# Antibody Fv variants against osmotically-inducible protein Y

The target was osmotically-inducible protein Y from Pseudomonadota.

Target sequence: MLQRQKSEGTGGYIDDTVVTTKVKSALLADKTIKSTEISVETFKGKVQLSGFVSSSADANRAVQVTRGVAGVKSVENDMRIK

Starting Fv, numbered sequentially along each chain: VH: QVQLQESGPGLVKPSETLSLTCTVSGFSISDSSLHWVRQAPGKGLEWLGVIYDGGNIHYNTPFTSRLTISVDTSKNQFSLKLSSVTAADTAVYYCARIGEASEDHWGQGTLVTVSS VL: EIVLTQSPDFQSVTPKEKVTITCRASQSVGNILHWYQQKPDQSPKLLIKHASTLESGIPSRFSGSGSGTDFTLTINSLEAEDAATYYCQQRFYAWITFGQGTKLEIK

Predicted structure:
Amino acid sequence: MLQRQKSEGTGGYIDDTVVTTKVKSALLADKTIKSTEISVETFKGKVQLSGFVSSSADANRAVQVTRGVAGVKSVENDMRIK
Amino acid sequence: QVQLQESGPGLVKPSETLSLTCTVSGFSISDSSLHWVRQAPGKGLEWLGVIYDGGNIHYNTPFTSRLTISVDTSKNQFSLKLSSVTAADTAVYYCARIGEASEDHWGQGTLVTVSS
Amino acid sequence: EIVLTQSPDFQSVTPKEKVTITCRASQSVGNILHWYQQKPDQSPKLLIKHASTLESGIPSRFSGSGSGTDFTLTINSLEAEDAATYYCQQRFYAWITFGQGTKLEIK
Repeated sequence: MLQRQKSEGTGGYIDDTVVTTKVKSALLADKTIKSTEISVETFKGKVQLSGFVSSSADANRAVQVTRGVAGVKSVENDMRIK
Repeated sequence: QVQLQESGPGLVKPSETLSLTCTVSGFSISDSSLHWVRQAPGKGLEWLGVIYDGGNIHYNTPFTSRLTISVDTSKNQFSLKLSSVTAADTAVYYCARIGEASEDHWGQGTLVTVSS
Repeated sequence: EIVLTQSPDFQSVTPKEKVTITCRASQSVGNILHWYQQKPDQSPKLLIKHASTLESGIPSRFSGSGSGTDFTLTINSLEAEDAATYYCQQRFYAWITFGQGTKLEIK
């Protein structure tokens, strides 16, 4: 019963599409981040951030914001400073 | 059947550490996001923190210096330690499995009274 | 920090009447807003998830609506057993926020 087994693990289920959308929304809404060139990819709750930011402080903030989104298990920072 | 059960001392002296354990069954801790929530008598629900299976932990801001959440997967337990307690920490403490897209499972709650 | 503000804090209502409780978020939570019922000495019980989806086993007199920042829980034709405190909750972020609660009493 795959449906019943999924229910039994529901506390850990991760919909990567939903997580990606929430991360993009959270980054856009954060008033302290000044970059619009951040790319977001998610695999099983692991989120990779790539692209360009204005400073290391903005990169660190983007990682922090991303870690705060429900469903994010870990964040990989592959962003570059432009 | 998913079950969560809080256990620990019901009475804790001021300035000491409140220590609670949540024993779970019917699911793997490693597949779950596990939360602590408390409720002071006559007050609303107050979220304390969460741990994900990847070790990603979030604490509610007022508690970041006093609160530790940890898991022991071999015993199917996750735990809360709250240091330097005062009377304001008197509450019913709940452990819960709360997913973004999933069913909730809550423990019964355990009352902890902080008193000399 | 996301603050959820419920209205009203307290309401005394007659059975069979319609009850509306609101929850306003200080910033958008999309539709990741849930409603809980808590009776005295019980754990909170999830009623509605994602603003409008009823949990299994919840009577159809309960409904929810809204998105973004403004959300509503409605109880059509209130029953005596609906006397409880109701909380909204956001799960958009890993840190969960609850509203302050709305206590319903039956006249």

All structures and effects on binding described here were computed predictions, not laboratory measurements.

## Step 1: heavy-chain D31F and light-chain Y93M

The starting design could not be placed reliably on the target, so neither heavy-chain Asp31 nor light-chain Tyr93 had assignable contacts. D31F with Y93M weakened predicted binding. The variant's placement was also uncertain, leaving no structural explanation, and the starting design remained the current lead.

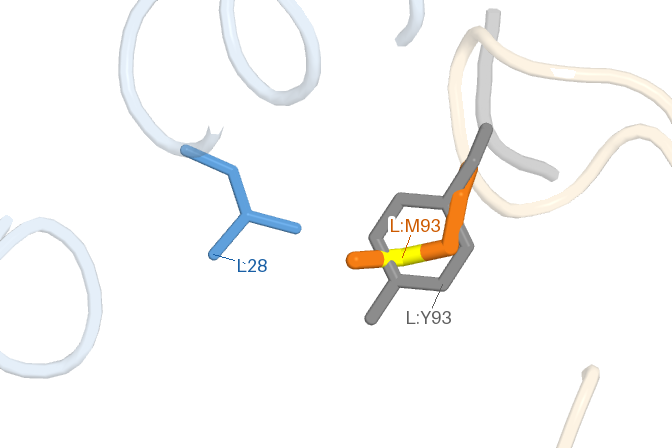
Light-chain Y93M and target Leu28, with the old binder overlaid on the new pose (old side chain gray, new one orange, target residues blue). Dashes in these pictures mark polar contacts in a single prediction; the text counts only contacts that most of the models share.

## Step 2: heavy-chain A101D and light-chain I96Y

Heavy-chain Ala101 (CDR-H3) and light-chain Ile96 (CDR-L3) likewise had no defined partners. Once A101D and I96Y were made, the binder was predicted to grip the target more tightly than the current lead. Tyr96 packed against target Ala70, while Asp101 lay near the like-charged target Asp15. The packing may have outweighed that repulsion, but the mutations were not separated. Both were kept.

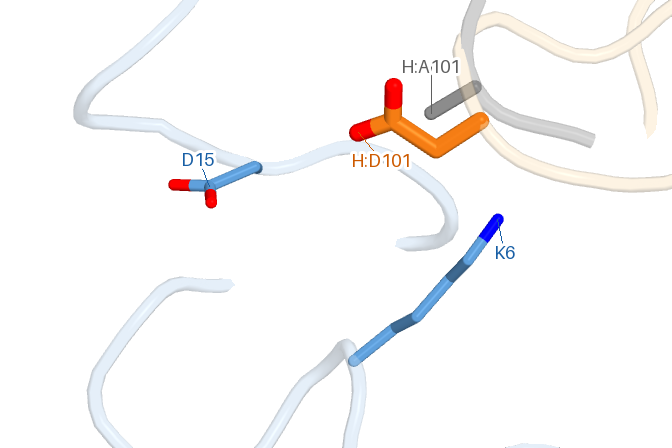
Heavy-chain A101D with target Lys6 and Asp15.

## Step 3: light-chain G30L

Light-chain Gly30 (CDR-L1) made no consistent contact with the target. Following G30L, the modelled binder bound more tightly and became the current lead. Leu30 only grazed target Thr21 and Ser25, so the gain may have reflected a little added surface coverage or a less flexible loop.

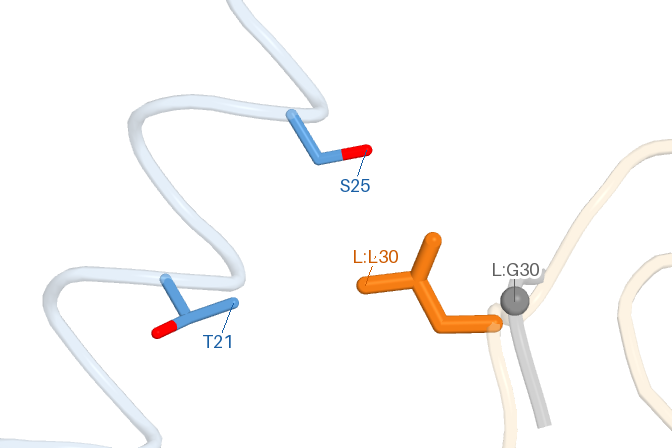
Light-chain G30L with target Thr21 and Ser25.

## Step 4: light-chain R91Y

Light-chain Arg91 (CDR-L3) hydrogen-bonded through its backbone to target Lys22. The binder bearing R91Y fell far short of the current lead in the predictions and was dropped. Tyr91 made the same backbone bond, so the contacts did not explain the loss.

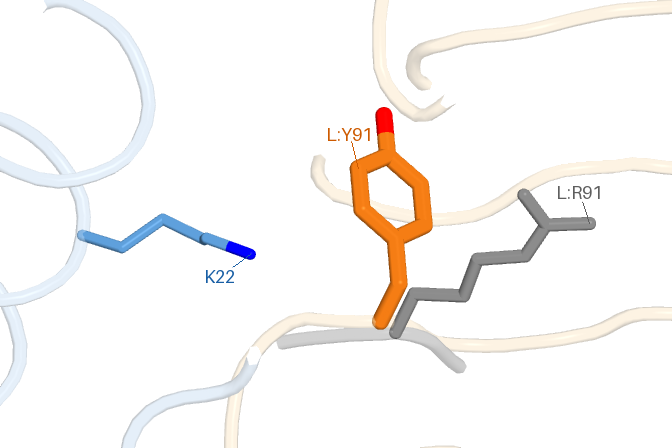
Light-chain R91Y with target Lys22.

## Step 5: light-chain I32E

Light-chain Ile32 (CDR-L1) rested against Lys22 on a target helix. The I32E variant's predicted affinity rose above that of the current lead. Glu32 preserved the packing and added a salt bridge to the same lysine, probably supplying a countercharge that isoleucine could not. The mutation was carried forward.

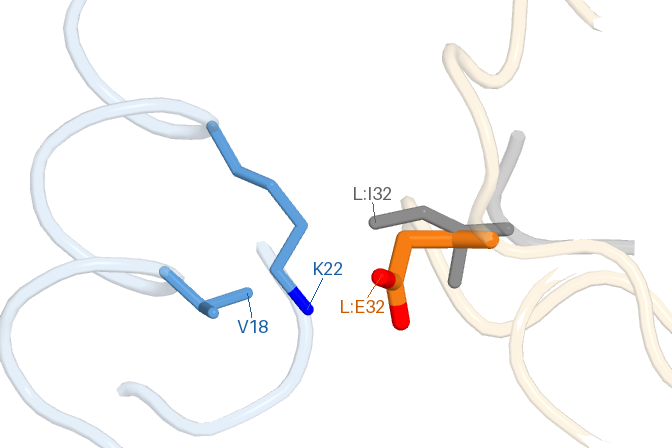
Light-chain I32E with target Val18 and Lys22.

## Step 6: light-chain W95N

Light-chain Trp95 (CDR-L3) lay against Gly68 in a target loop. W95N appeared inconsequential for predicted binding and was not adopted. Asn95 had no stable partner, but heavy-chain His58 now packed against target Gly68, and light-chain Tyr93 against target Val69. These contacts may have compensated for the missing indole ring.

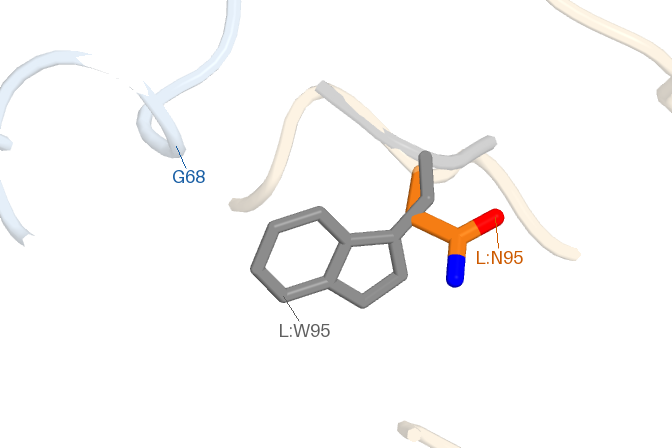
Light-chain W95N with target Gly68.

## Step 7: heavy-chain S102H

Heavy-chain Ser102 (CDR-H3) made glancing contact with target Gly12. S102H weakened computed binding, and serine stayed. His102 merely brushed target Gly11, while light-chain Leu30 gained packing against target Lys22. The larger ring found little to engage, but the contacts gave no clear cause for the decline.

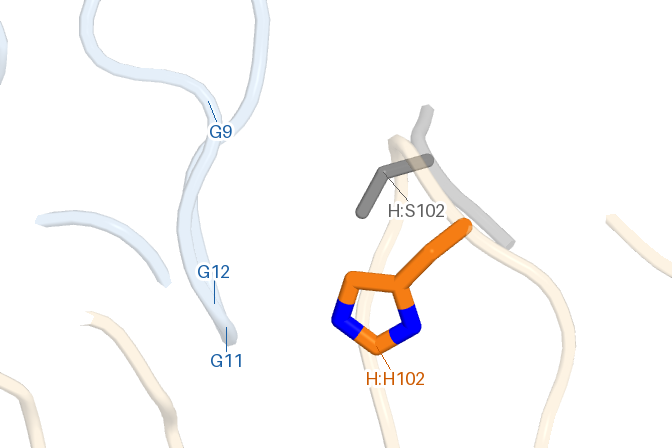
Heavy-chain S102H with target Gly9, Gly11 and Gly12.

## Step 8: heavy-chain Y52F and light-chain Y93L

Heavy-chain Tyr52 (CDR-H2) hydrogen-bonded to the backbone of target Gly71 and packed against target Gly71 and Lys73. Light-chain Tyr93 skimmed target Gly68, Val69 and Ala70. Once Y52F and Y93L were made, the predicted grip was far looser than the current lead's, and the pair was discarded.

Leu93 kept the same faint contacts, but the pose shifted, Phe52 only grazed target Ala70, and heavy-chain Asn56 lost its bond to the target Arg67 backbone. Removing the Tyr52 hydroxyl plausibly released an anchor, although Y52F was not tested alone.

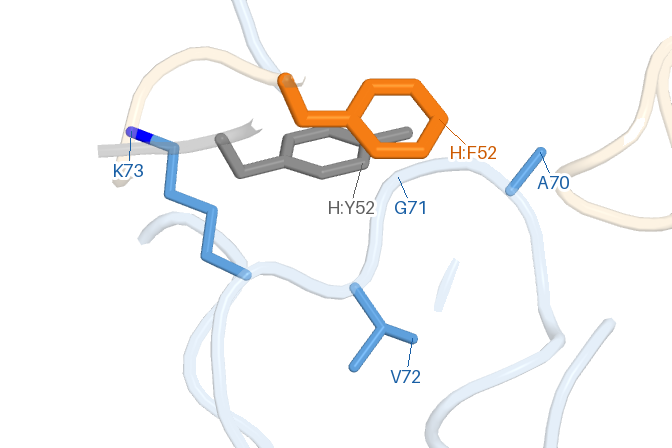
Heavy-chain Y52F with target Ala70, Gly71, Val72 and Lys73.

## Step 9: heavy-chain H58Y and light-chain Y93L

Heavy-chain His58 (CDR-H2) hydrogen-bonded to the target Arg67 backbone, and light-chain Tyr93 lightly touched target Gly68 to Ala70. Following H58Y and Y93L, the binder was expected to bind much less tightly, so neither was kept. Both new residues reproduced the old contacts, yet the binder moved, and heavy-chain Tyr52 lost its bond to target Gly71 and its packing against target Gly71 and Lys73. Disruption at Tyr52 was again a plausible cause.

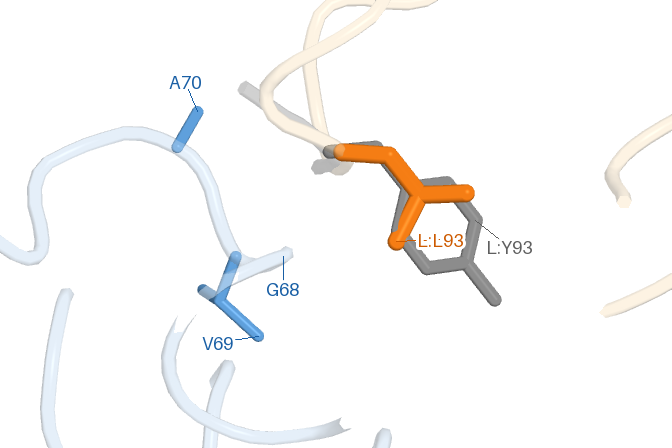
Light-chain Y93L with target Gly68, Val69 and Ala70.

## Step 10: heavy-chain D101L and light-chain Y93L

In the current lead, heavy-chain Asp101 packed against target Tyr13, and light-chain Tyr93 still skimmed target Gly68 to Ala70. The binder bearing D101L and Y93L outperformed it in the predictions and replaced it.

Leu101 packed against target Tyr13 and Asp15, Leu93 kept the marginal loop contacts, and light-chain Leu30 settled onto target Lys22 and Ser25. The added packing may have helped. Y93L was evidently tolerable here, which cast suspicion on the heavy-chain mutations in steps 8 and 9.

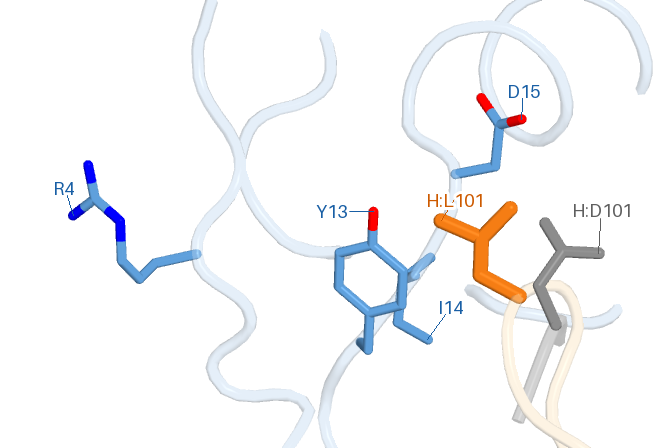
Heavy-chain D101L with target Arg4, Tyr13, Ile14 and Asp15.

## Step 11: heavy-chain L101D and S102E

Heavy-chain Leu101 lay against target Tyr13 and Asp15, whereas its neighbor Ser102 had no persistent contact. With L101D and S102E, predicted affinity sank below that of the current lead, which was retained. Asp101 only brushed target Gly9 and Glu102 found no lasting partner, although light-chain Tyr96 regained packing against target Ala70. Two largely unengaged carboxylates may have been a poor exchange for leucine in this background.

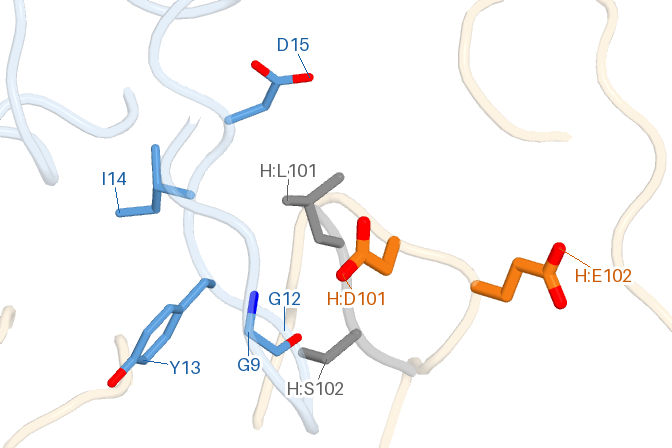
Heavy-chain L101D and S102E with target Gly9 and Gly12 to Asp15.

## Step 12: heavy-chain S102E, light-chain W95P and Y96I

Heavy-chain Ser102 remained unengaged, light-chain Trp95 packed against target Gly68, and light-chain Tyr96 just reached target Ala70. Together, S102E, W95P and Y96I appeared beneficial to predicted binding, and all were carried forward.

Glu102 packed against target Gly12 and Tyr13, and the restored Ile96 against target Ala70, while Pro95 made no consistent contact. On the heavy chain, Ser30 gained a backbone hydrogen bond to target Lys73, Tyr52 met target Val72 and Arg97 met target Gly11, but Glu100 lost its bond to the target Asp15 backbone. Smaller CDR-L3 side chains may have let the loops seat better, though no single mutation could be credited.

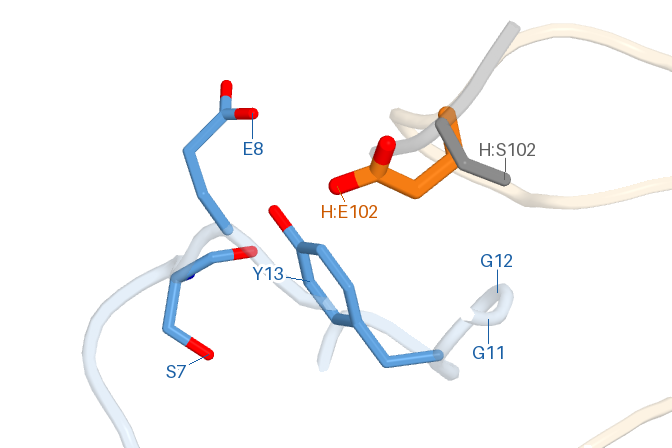
Heavy-chain S102E with target Ser7, Glu8, Gly11, Gly12 and Tyr13.

## Step 13: heavy-chain L101D

Heavy-chain Leu101 now rested against target Lys6 and Asp15. L101D strengthened predicted binding and was kept. The contacts did not explain this: Asp101 had no steady partner, heavy-chain Ser30 lost its bond to target Lys73, and heavy-chain Arg97 no longer packed against target Gly11 and Gly12. This design differed from the step 11 variant only by light-chain Pro95 and Ile96, suggesting that the value of the acidic CDR-H3 pair depended on CDR-L3.

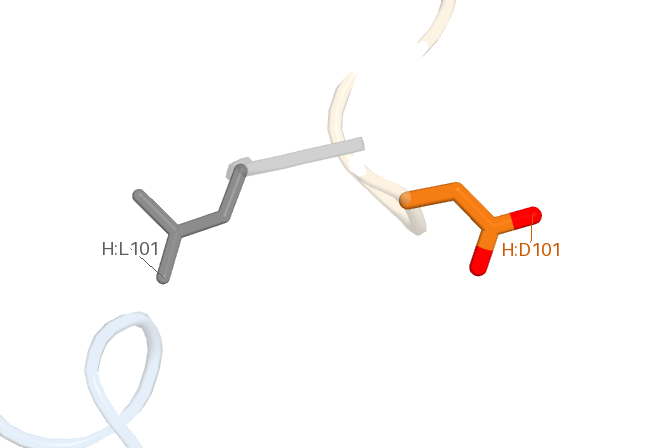
Heavy-chain L101D, with the old binder overlaid on the new pose and no target residue near enough to draw.

## Step 14: light-chain L30V and L93W

Light-chain Leu30 packed against target Lys22 and Ser25, and light-chain Leu93 against target Val69. Once L30V and L93W were made, the modelled binder gripped far more loosely than the current lead and was set aside.

Val30 lost steady contact, while Trp93 spread across target Ala26, Val65, Gly68 and Val69. The pose changed, giving the heavy chain new contacts with target Gly12 to Ile14. However, heavy-chain Asp53 stopped packing against target Lys73, and heavy-chain Asn56 lost its bonds to the target backbone at Arg67 and Val72. The bulkier tryptophan, the shorter valine or both may have tipped CDR-H2 off its site.

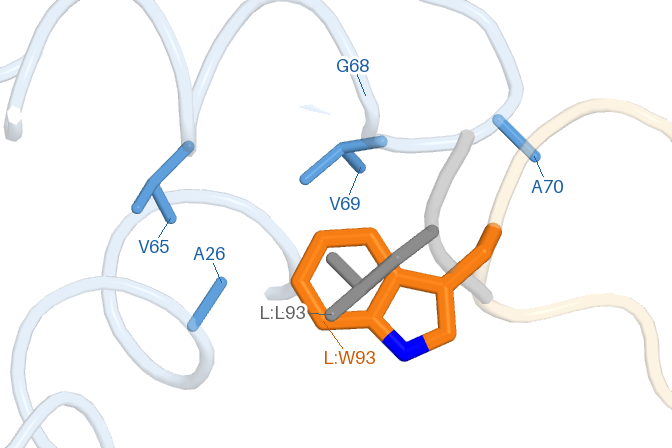
Light-chain L93W with target Ala26, Val65, Gly68, Val69 and Ala70.

## Step 15: heavy-chain H58R and light-chain R91N

Heavy-chain His58 bonded to the target Arg67 backbone, and the backbone of light-chain Arg91 to target Lys22. Following H58R and R91N, the binder was predicted to bind much less tightly, and the current lead stood. Both bonds survived, but heavy-chain Tyr52 lost its bond to target Gly71, and heavy-chain Asn56 traded bonds to the target backbone at Arg67 and Val72 for one at Lys73. The disturbed CDR-H2 network probably contributed, with either mutation a possible cause.

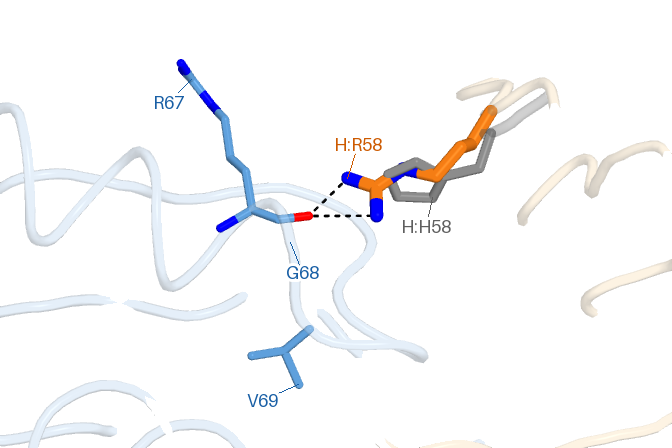
Heavy-chain H58R with target Arg67, Gly68 and Val69, the old binder overlaid on the new pose.

## Final design and target preferences

The step 13 design was the best overall and ranked far above the start in predicted binding. It carried heavy-chain A101D and S102E and light-chain G30L, I32E, Y93L and W95P.

Final Fv: VH: QVQLQESGPGLVKPSETLSLTCTVSGFSISDSSLHWVRQAPGKGLEWLGVIYDGGNIHYNTPFTSRLTISVDTSKNQFSLKLSSVTAADTAVYYCARIGEDEEDHWGQGTLVTVSS VL: EIVLTQSPDFQSVTPKEKVTITCRASQSVLNELHWYQQKPDQSPKLLIKHASTLESGIPSRFSGSGSGTDFTLTINSLEAEDAATYYCQQRFLAPITFGQGTKLEIK

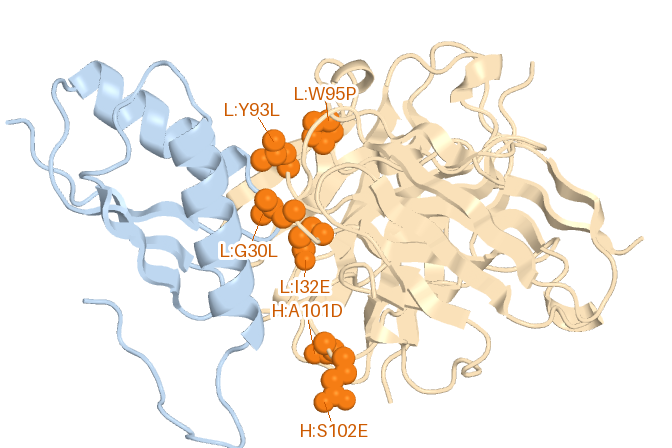
The final complex, with the target pale blue, the binder pale orange and side chains that differ from the start as orange spheres.

The confidently modelled interface favored hydrogen bonds to the target backbone from Arg67 to Lys73. Heavy-chain Tyr52, Asn56 and His58 supplied polar side chains for these, and light-chain Phe92 and Ala94 bonded through their own backbones. Acidic residues met two target lysines: light-chain Glu32 paired with Lys22, and heavy-chain Asp53 and Glu100 with Lys73.

The predictions also favored a light chain with medium-sized aliphatic residues: Leu30 against target Lys22 and Ser25, Leu93 against target Val69, and Ile96 against target Ala70. Of these, only Leu30 was tested alone. Heavy-chain Asp101 and Glu102 were favored as a pair only alongside light-chain Pro95 and Ile96.

The predictions disfavored replacing light-chain Arg91 or placing histidine at heavy-chain position 102. They also strongly disfavored combinations that disturbed the CDR-H2 hydrogen bonds, even when the mutated residues kept their own contacts or made more.